Engineer: The target is a BLUF domain-containing protein from Maricaulis.

Target sequence: MLHRMVLTARSEIDLGAGSLSGPLGFLLTACMKTSIENCLTGEMAWQGDQFFLVMEGERRPLLRFLASARRDARLSQMRRLEFSAIDQREFETWSVGQRTGKGVVGVEALTAGEVRALIRDITNQNRIATSPRLILAA

Starting minibinder: MRRRERRRLRKIIRYVEMFILLVKLSVQNLKRYLKKNKTEEEKEKAIKDFAKDVKNHYDDLLDSVRKLL

Predicted structure:
């Protein structure tokens, strides 16, 4: 059964303007490759030292991803804000984005819905113009 | 087409989408970096690093697709 997971974390690596050949690039690539191999889709965003993720997929692969993320030394303060069954995917692939500046004030008080809205706001400037956004029943 | 072959094709497409996304991020990072006050040496290095990032994204795509063939 499809589920949605919403996560927040703090980054132990510089998320500023570093090269994607450095630690940030390795983290993004590993996360995306893992998601492709396990049929996970979603959106990923970061600002300051704050990392935000919404993912969709089967229950067990999502839990394995979370367990792997909790062991990753590049991340800390992992919080799972949502893990619930869904009827159909919202995301057909991945979108990612970065917003400059200091982290979100009061991030600890954000709800899962607010985090999802924040991720969407950050990624809108980075969407690939030629990639379709499909909302399809599975 | 067999179920296994359809799944493999979808993964290939997703790896291509990942490559496009990484290139877009590399472009965004370069644009943001160059908007700040930079020396000519810093600009040249940033452009060289960008070119290396794009090559690495492409090499990673090829490696990922080869494993599915």
């Amino acid at each position: 059964m499809l589920h949605r997971m919403v996560l927040t974390a703090r980054s132990e690596i510089d998320l500023g303007a570093g090269s994607l050949s450095g630690p940030l690039g390795f983290l993004l690539t590993a996360c995306m490759k893992t998601s492709i191999e396990n049929c996970l889709t979603g959106e990923m965003a970061w600002q300051g030292d704050q990392f935000f993720l919404v993912m969709e997929g089967e229950r067990r692969p999502l839990l394995r991803f979370l367990a792997s993320a909790r062991r990753d030394a590049r991340l800390s303060q992992m919080r799972r804000l949502e893990f619930s069954a869904i009827d159909q995917r919202e995301f057909e692939t991945w979108s990612v984005g970065q917003r400059t500046g200091k982290g979100v004030v009061g991030v600890e008080a954000l709800t899962a819905g607010e985090v999802r809205a924040l991720i969407r706001d950050i990624t809108n400037q980075n969407r690939i113009a030629t990639s379709p956004r499909l909302i399809l029943a599975a | 087409m067999r179920r296994r072959e359809r799944r493999r094709l979808r993964k290939i497409i997703r790896y291509v989408e990942m490559f496009i996304l990484l290139v877009k991020l590399s472009v965004q990072n370069l644009k943001r970096y160059l908007k700040k006050n930079k020396t000519e040496e810093e600009k040249e290095k940033a452009i060289k690093d960008f070119a290396k990032d794009v090559k690495n994204h492409y090499d990673d795509l090829l490696d990922s697709v080869r494993k599915l063939l």

Analyst: All structures and outcomes here are computed predictions, not measurements.

Engineer: In the first trial, what happens to binding with alanine in place of Arg7, isoleucine in place of Arg14, leucine in place of Glu17 and asparagine in place of Arg32, all in the binder's first helix?

Analyst: Predicted binding deteriorates sharply. The original Arg14, Glu17 and Arg32 hydrogen-bond to the target's Leu40 backbone, Thr93 and Gln98, respectively. The variant cannot be placed reliably, so no single cause emerges.

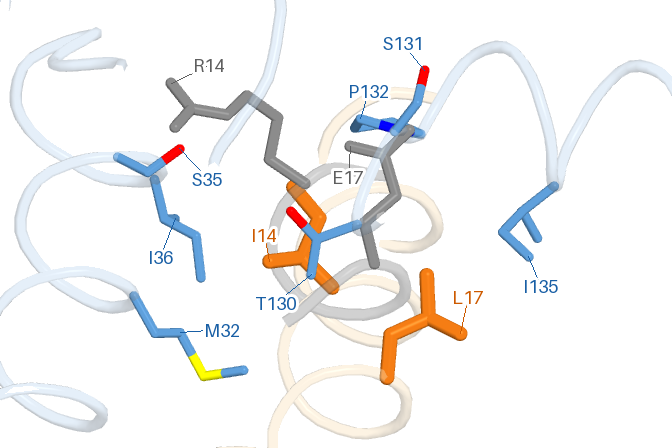
Isoleucine in place of Arg14 and leucine in place of Glu17 near target Ile36 and Pro132, with old side chains gray, new ones orange and target residues blue. Here and below, any dashes link polar atoms that lie close in one sampled model; the text goes by what most predictions agree on, which may be fewer bonds.

Engineer: Does tryptophan in place of Tyr15 make the binder stickier?

Analyst: No, less sticky, by prediction. Tyrosine lies against target Lys33 and Ile36 and hydrogen-bonds to Glu37. Bulkier tryptophan, lacking the hydroxyl, may fit poorly, though its placement is uncertain.

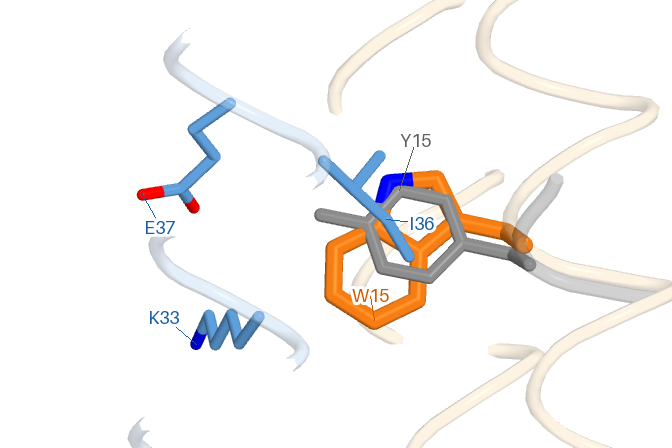
Tryptophan in place of Tyr15, by target Lys33, Ile36 and Glu37.

Engineer: How's binding affected by aspartate in place of Glu17, phenylalanine in place of Leu25, lysine in place of Arg32 and tyrosine in place of Asp53?

Analyst: Negatively, in the model. Leu25 rests on target Trp46 and Val96, and second-helix Asp53 hydrogen-bonds to the target's Leu20–Ser21 loop. Aromatic rings might crowd these spots, but no dependable pose shows it.

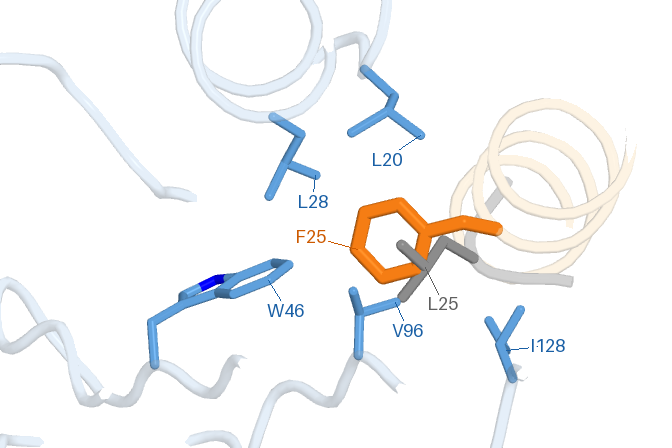
Phenylalanine in place of Leu25, near target Trp46 and Val96.

Engineer: Does binding get worse or better with threonine in place of Arg7, phenylalanine in place of Lys24, arginine in place of Gln28 and leucine in place of Arg32?

Analyst: Worse, the prediction suggests. Originally Lys24 touches target Ile128, while Gln28 and Arg32 hydrogen-bond to target Asn126 and Gln98. The new arrangement is too uncertain to interpret.

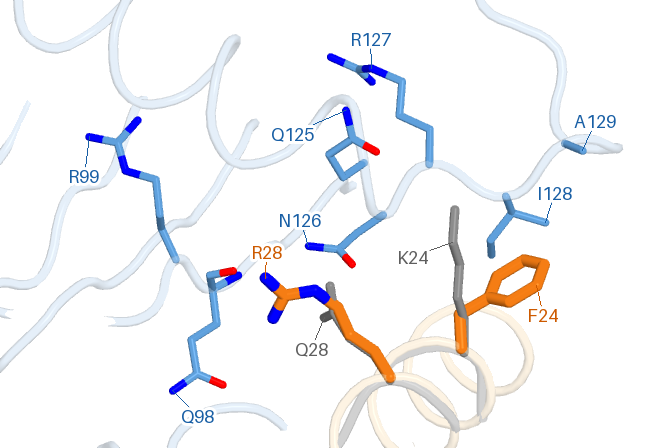
Arginine in place of Gln28 and phenylalanine in place of Lys24, overlaid on the earlier pose near target Asn126 and Ile128.

Engineer: Is the binder improved by glycine in place of Arg14?

Analyst: It appears so computationally, and this becomes the working design. Glycine gives up the bond to target Leu40 and only grazes Ile36. However, binder Leu22 gains target Leu28, and binder Asn29 bonds to target Gln98. Removing bulk perhaps lets the helix settle differently.

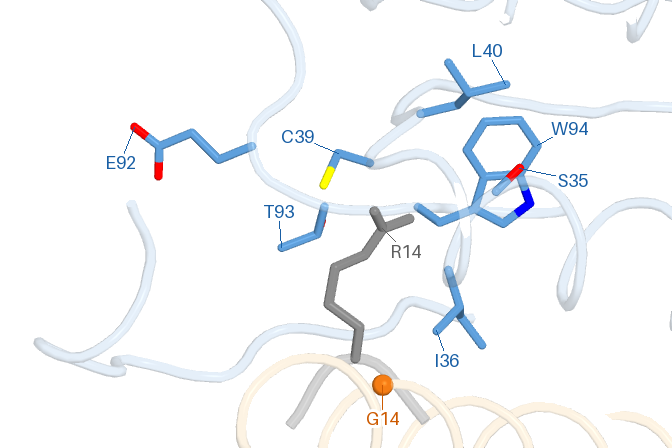
Glycine in place of Arg14, near target Ile36 and Leu40.

Engineer: What happens with isoleucine in place of Leu25?

Analyst: Modelled binding deteriorates. The side chain keeps target Trp46 and Ile128 and trades Leu20 for Leu28, while binder Asn29 loses its bond to target Gln98, a possible cause.

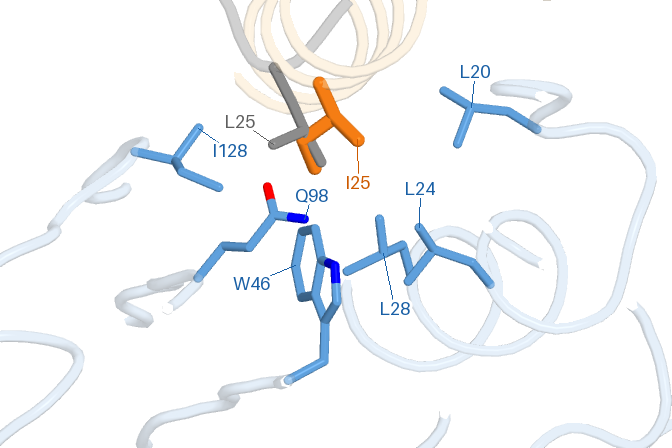
Isoleucine in place of Leu25, by target Leu28, Trp46 and Ile128.

Engineer: Is the binder stickier with isoleucine in place of Leu21, valine in place of Leu25, and glycine in place of both Ser26 and Asp53?

Analyst: Yes, predicted stickier, and all four carry forward. Ile21 keeps target Met32 and Val96 and adds Trp94; Val25 sits against target Leu28 and Trp46. Gly53 gives up a bond to target Ser21, but binder Phe50 now meets target Leu20. Compact hydrophobic residues may suit this surface, though no substitution is isolated.

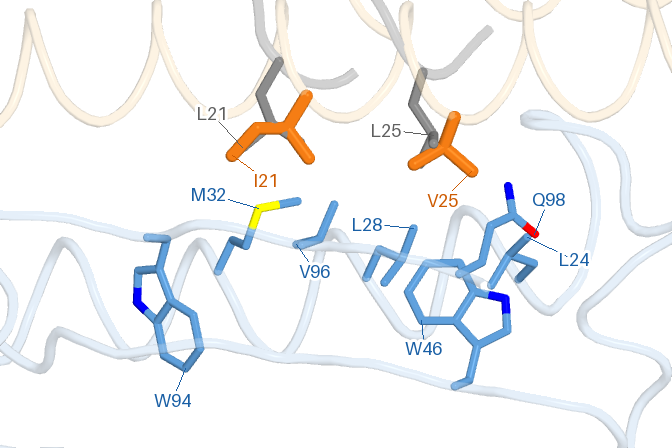
Isoleucine in place of Leu21 and valine in place of Leu25, by target Met32, Trp46 and Trp94.

Engineer: How's binding affected by glutamine in place of Tyr15?

Analyst: Very negatively, in the prediction. Glutamine keeps no lasting hold on target Lys33, Ile36 or Glu37. Since tryptophan also fares worse, tyrosine's particular combination of ring and hydroxyl seems important.

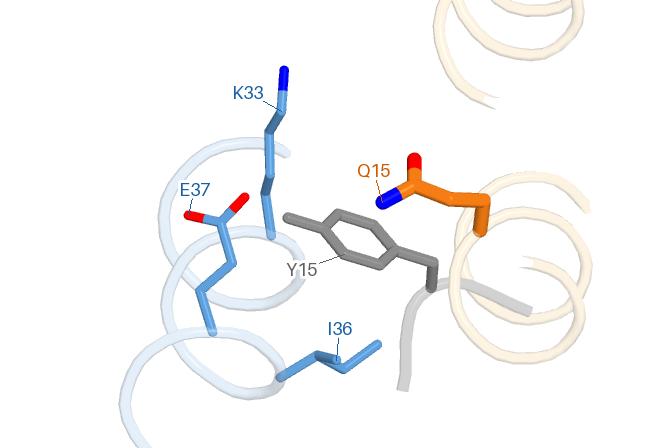
Glutamine in place of Tyr15, near target Lys33, Ile36 and Glu37.

Engineer: Worse or better with alanine in place of Met18?

Analyst: Worse, the model indicates. Methionine spans Met32, Lys33 and Ile36 on a target helix. Alanine reaches only Met32, probably leaving hydrophobic surface uncovered.

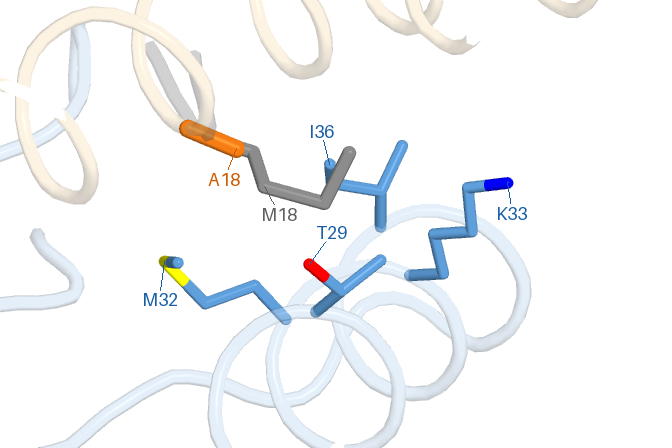
Alanine in place of Met18, facing target Met32, Lys33 and Ile36.

Engineer: Is it improved by glutamine in place of Glu17, phenylalanine in place of Met18, leucine in place of Ile21 and arginine in place of Lys52?

Analyst: It appears not; predicted binding worsens greatly. Gln17 loses the bond to target Thr93, Phe18 leaves target Lys33 and Ile36 for Trp94, and Leu21 loses target Met32 and Trp94. The rigid ring may disturb the central fit, but it isn't tested alone.

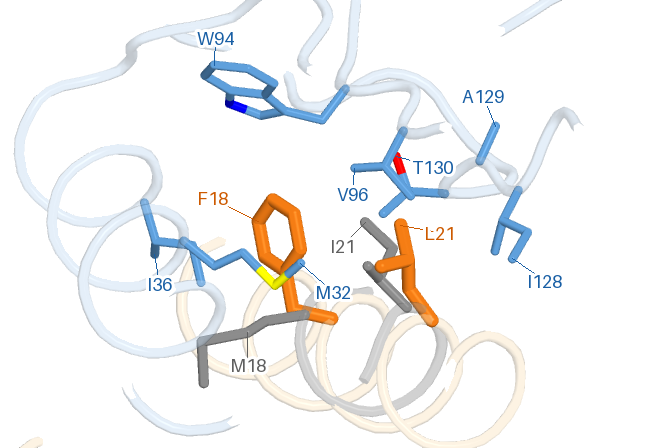
Phenylalanine in place of Met18 and leucine in place of Ile21, near target Met32, Trp94 and Val96.

Engineer: What happens with asparagine in place of His57, on the second helix?

Analyst: Binding is expected to deteriorate. Histidine both leans on target Leu20 and hydrogen-bonds to its backbone. Smaller asparagine merely brushes it, probably holding that loop less well.

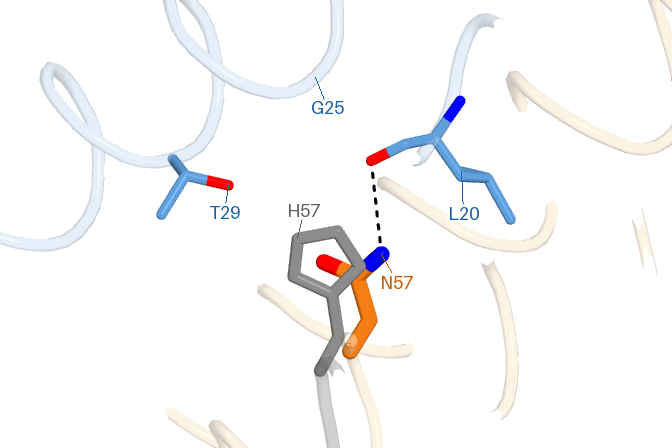
Asparagine in place of His57, near target Leu20 and Thr29.

Engineer: Is it stickier with valine in place of Gln28, glutamine in place of Asn29, lysine in place of Arg32 and isoleucine in place of Lys52?

Analyst: No, less sticky, as modelled. Val28 cannot hydrogen-bond to target Gln98. Gln29 and Lys32 do, but lose the bonds to the target backbone at Gly18 and Gly16, which may help anchor this end of the helix.

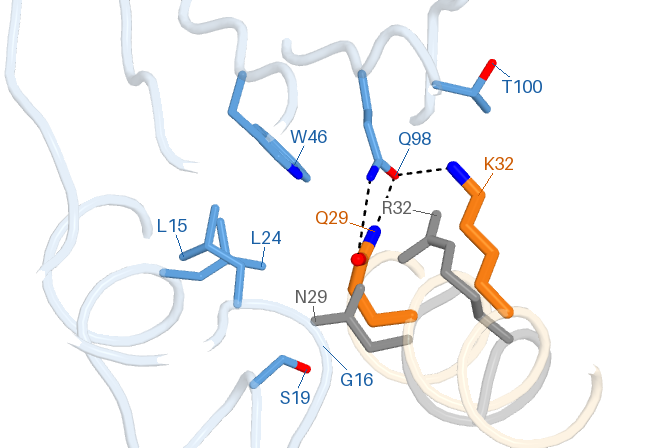
Glutamine in place of Asn29 and lysine in place of Arg32, near target Gly16 and Gln98.

Engineer: How's binding affected by arginine in place of Glu17?

Analyst: It isn't, really, in the prediction, so glutamate stays. Arginine still bonds to target Thr93 and adds Thr130. Threonine's hydroxyl can partner either charge, which may explain the tolerance.

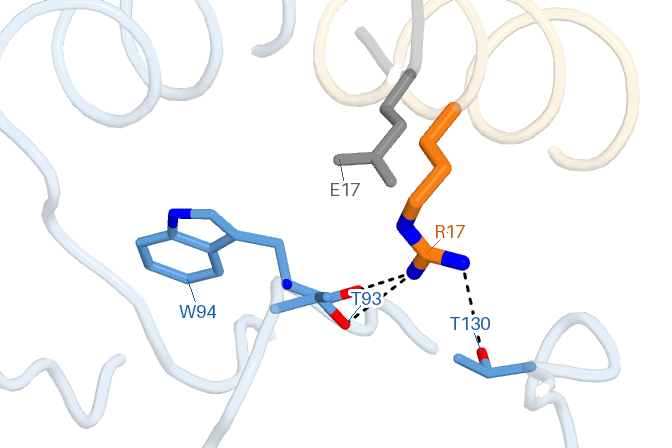
Arginine in place of Glu17, by target Thr93 and Thr130.

Engineer: Worse or better with serine in place of Lys24?

Analyst: Most likely neither, by prediction, so lysine stays. Neither side chain consistently touches the target here.

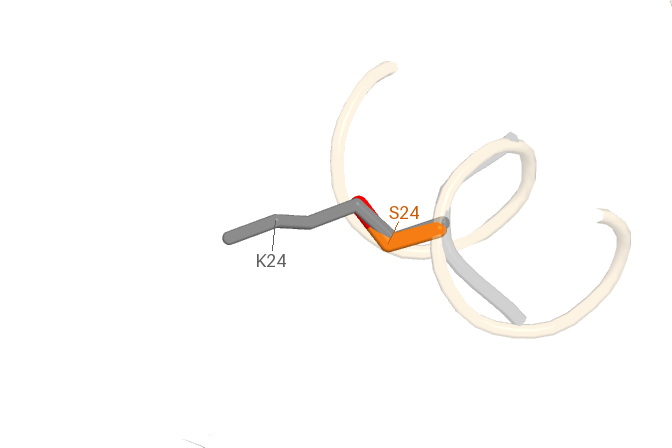
Serine in place of Lys24, with no target residue close enough to draw.

Engineer: Is the binder improved by serine in place of Leu22?

Analyst: It appears not; computed binding worsens greatly. Leucine nestles against target Leu28 and Met32, which small, polar serine scarcely reaches. Binder Lys11 also loses its salt bridge to target Glu37, suggesting a wider disturbance.

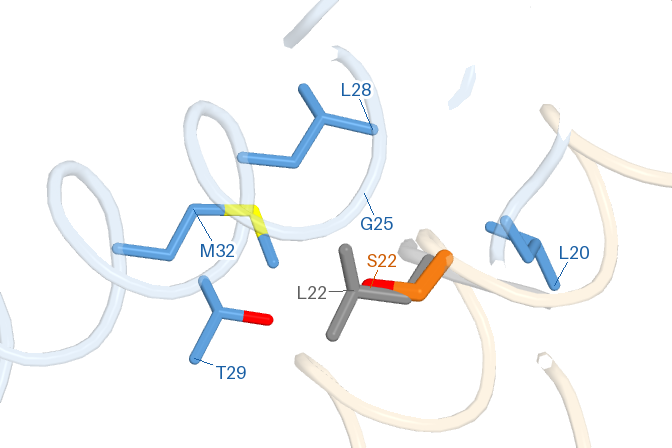
Serine in place of Leu22, facing target Leu28 and Met32.

Engineer: What happens with methionine in place of both Lys11 and Gly26, tyrosine in place of Met18 and glutamine in place of Asp60?

Analyst: Predicted binding deteriorates sharply. Tyr18 adds hydrogen bonds along the target helix, but uncharged Met11 and Gln60 give up salt bridges to target Glu37 and Lys33. Binder Ile21 and Val25 also lose target Val96 and Leu28. Lost charge pairing, crowding or both could be responsible.

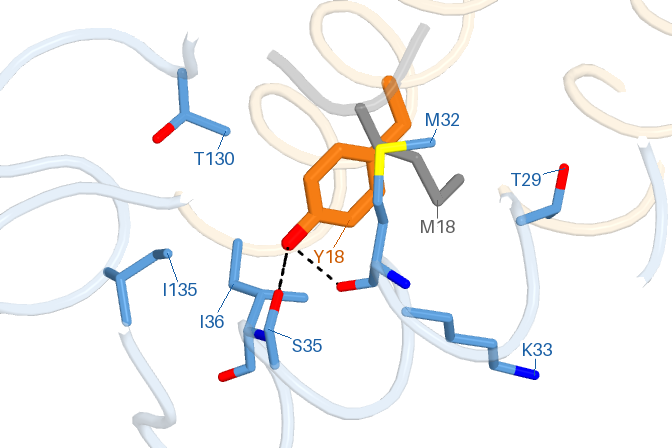
Tyrosine in place of Met18, by target Met32, Ser35 and Ile36.

Engineer: Is it stickier with arginine in place of both Glu17 and Lys67, serine in place of Lys24 and aspartate in place of Ser64?

Analyst: Yes, stickier in the model, and all four join the working design. Asp64 and Arg67 form new salt bridges from the second helix to target Lys33 and Glu37. Arg17 adds backbone bonds to target Trp94 and Thr130, and Ser24 touches target Ile128. Since those two changed little individually, the bridges are the likelier explanation, though unproven.

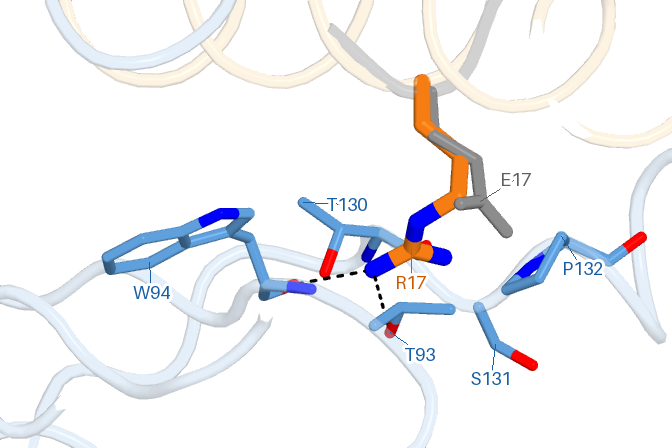
Arginine in place of Glu17, by target Thr93, Trp94 and Thr130.

Engineer: How's binding affected by valine in place of Ile13, tyrosine in place of Gln28, arginine in place of Asp64 and methionine in place of Arg67?

Analyst: Very negatively, as computed. Both new salt bridges vanish, and Arg64 brings positive charge beside target Lys33, probably repelling it. Tyr28 also loses the hydrogen bond to target Gln98, so the cost may be shared.

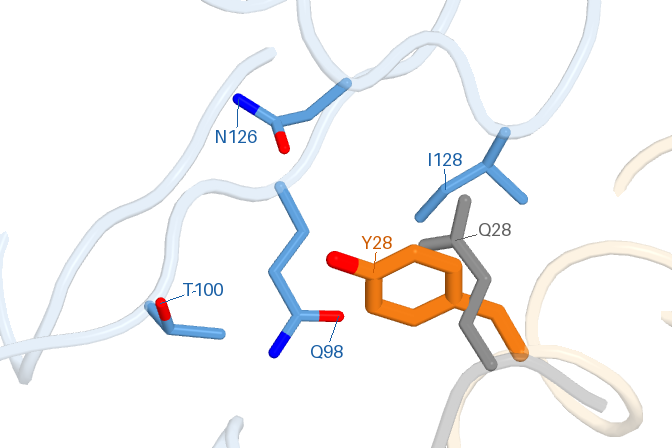
Tyrosine in place of Gln28, near target Gln98 and Ile128.

Engineer: Worse or better with glutamine in place of Gly14, leucine in place of Val25, glutamate in place of Lys31 and phenylalanine in place of Tyr33?

Analyst: Worse, the model suggests. Gln14 meets target Ile36, and Leu25 trades target Leu28 for Val96, Gln98 and Ile128; the other two make no lasting contact. Binder Asn29 loses target Leu15 and Gly16, perhaps because added bulk shifts the helix.

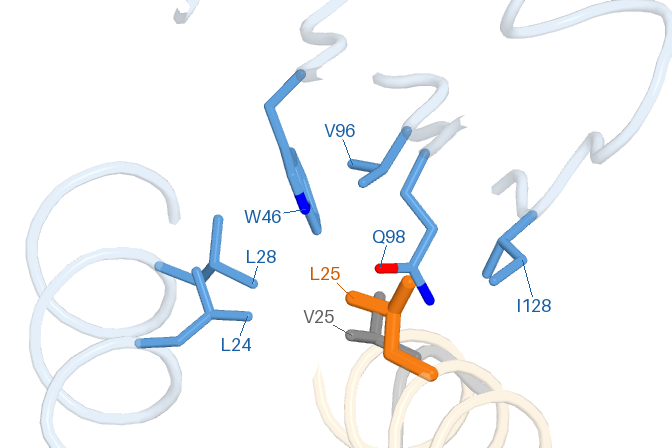
Leucine in place of Val25, by target Trp46, Val96 and Ile128.

Engineer: Which design is best overall?

Analyst: The working design that gained Asp64 and Arg67. It is predicted to bind far better than the start, with a confidently modelled interface.

Its sequence: MRRRERRRLRKIIGYVRMFIILVSVGVQNLKRYLKKNKTEEEKEKAIKDFAKGVKNHYDDLLDDVRRLL

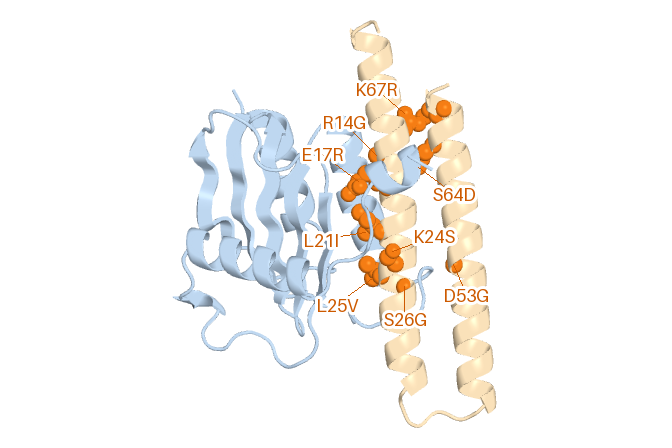
The final complex, target pale blue and binder pale orange, with side chains that differ from the start as orange spheres.

Engineer: What does this target want from a binder?

Analyst: The predictions favor a hydrophobic stripe of binder Met18, Ile21, Leu22 and Val25 against target Leu28, Met32, Trp46 and Val96. Beside it, they favor Tyr15 reaching target Glu37, and glycine at binder position 14.

Around the edges, they favor hydrogen bonds from binder Arg17, Gln28, Asn29 and His57, and complementary charges: binder Lys11 and Arg67 toward target Glu37, and Asp64 toward target Lys33.

They disfavor replacing binder Tyr15 or shrinking Met18, Leu22 or His57. Aromatic rings at binder positions 18 and 25, and positive charge facing target Lys33, also look best avoided, though that evidence comes only from combined substitutions.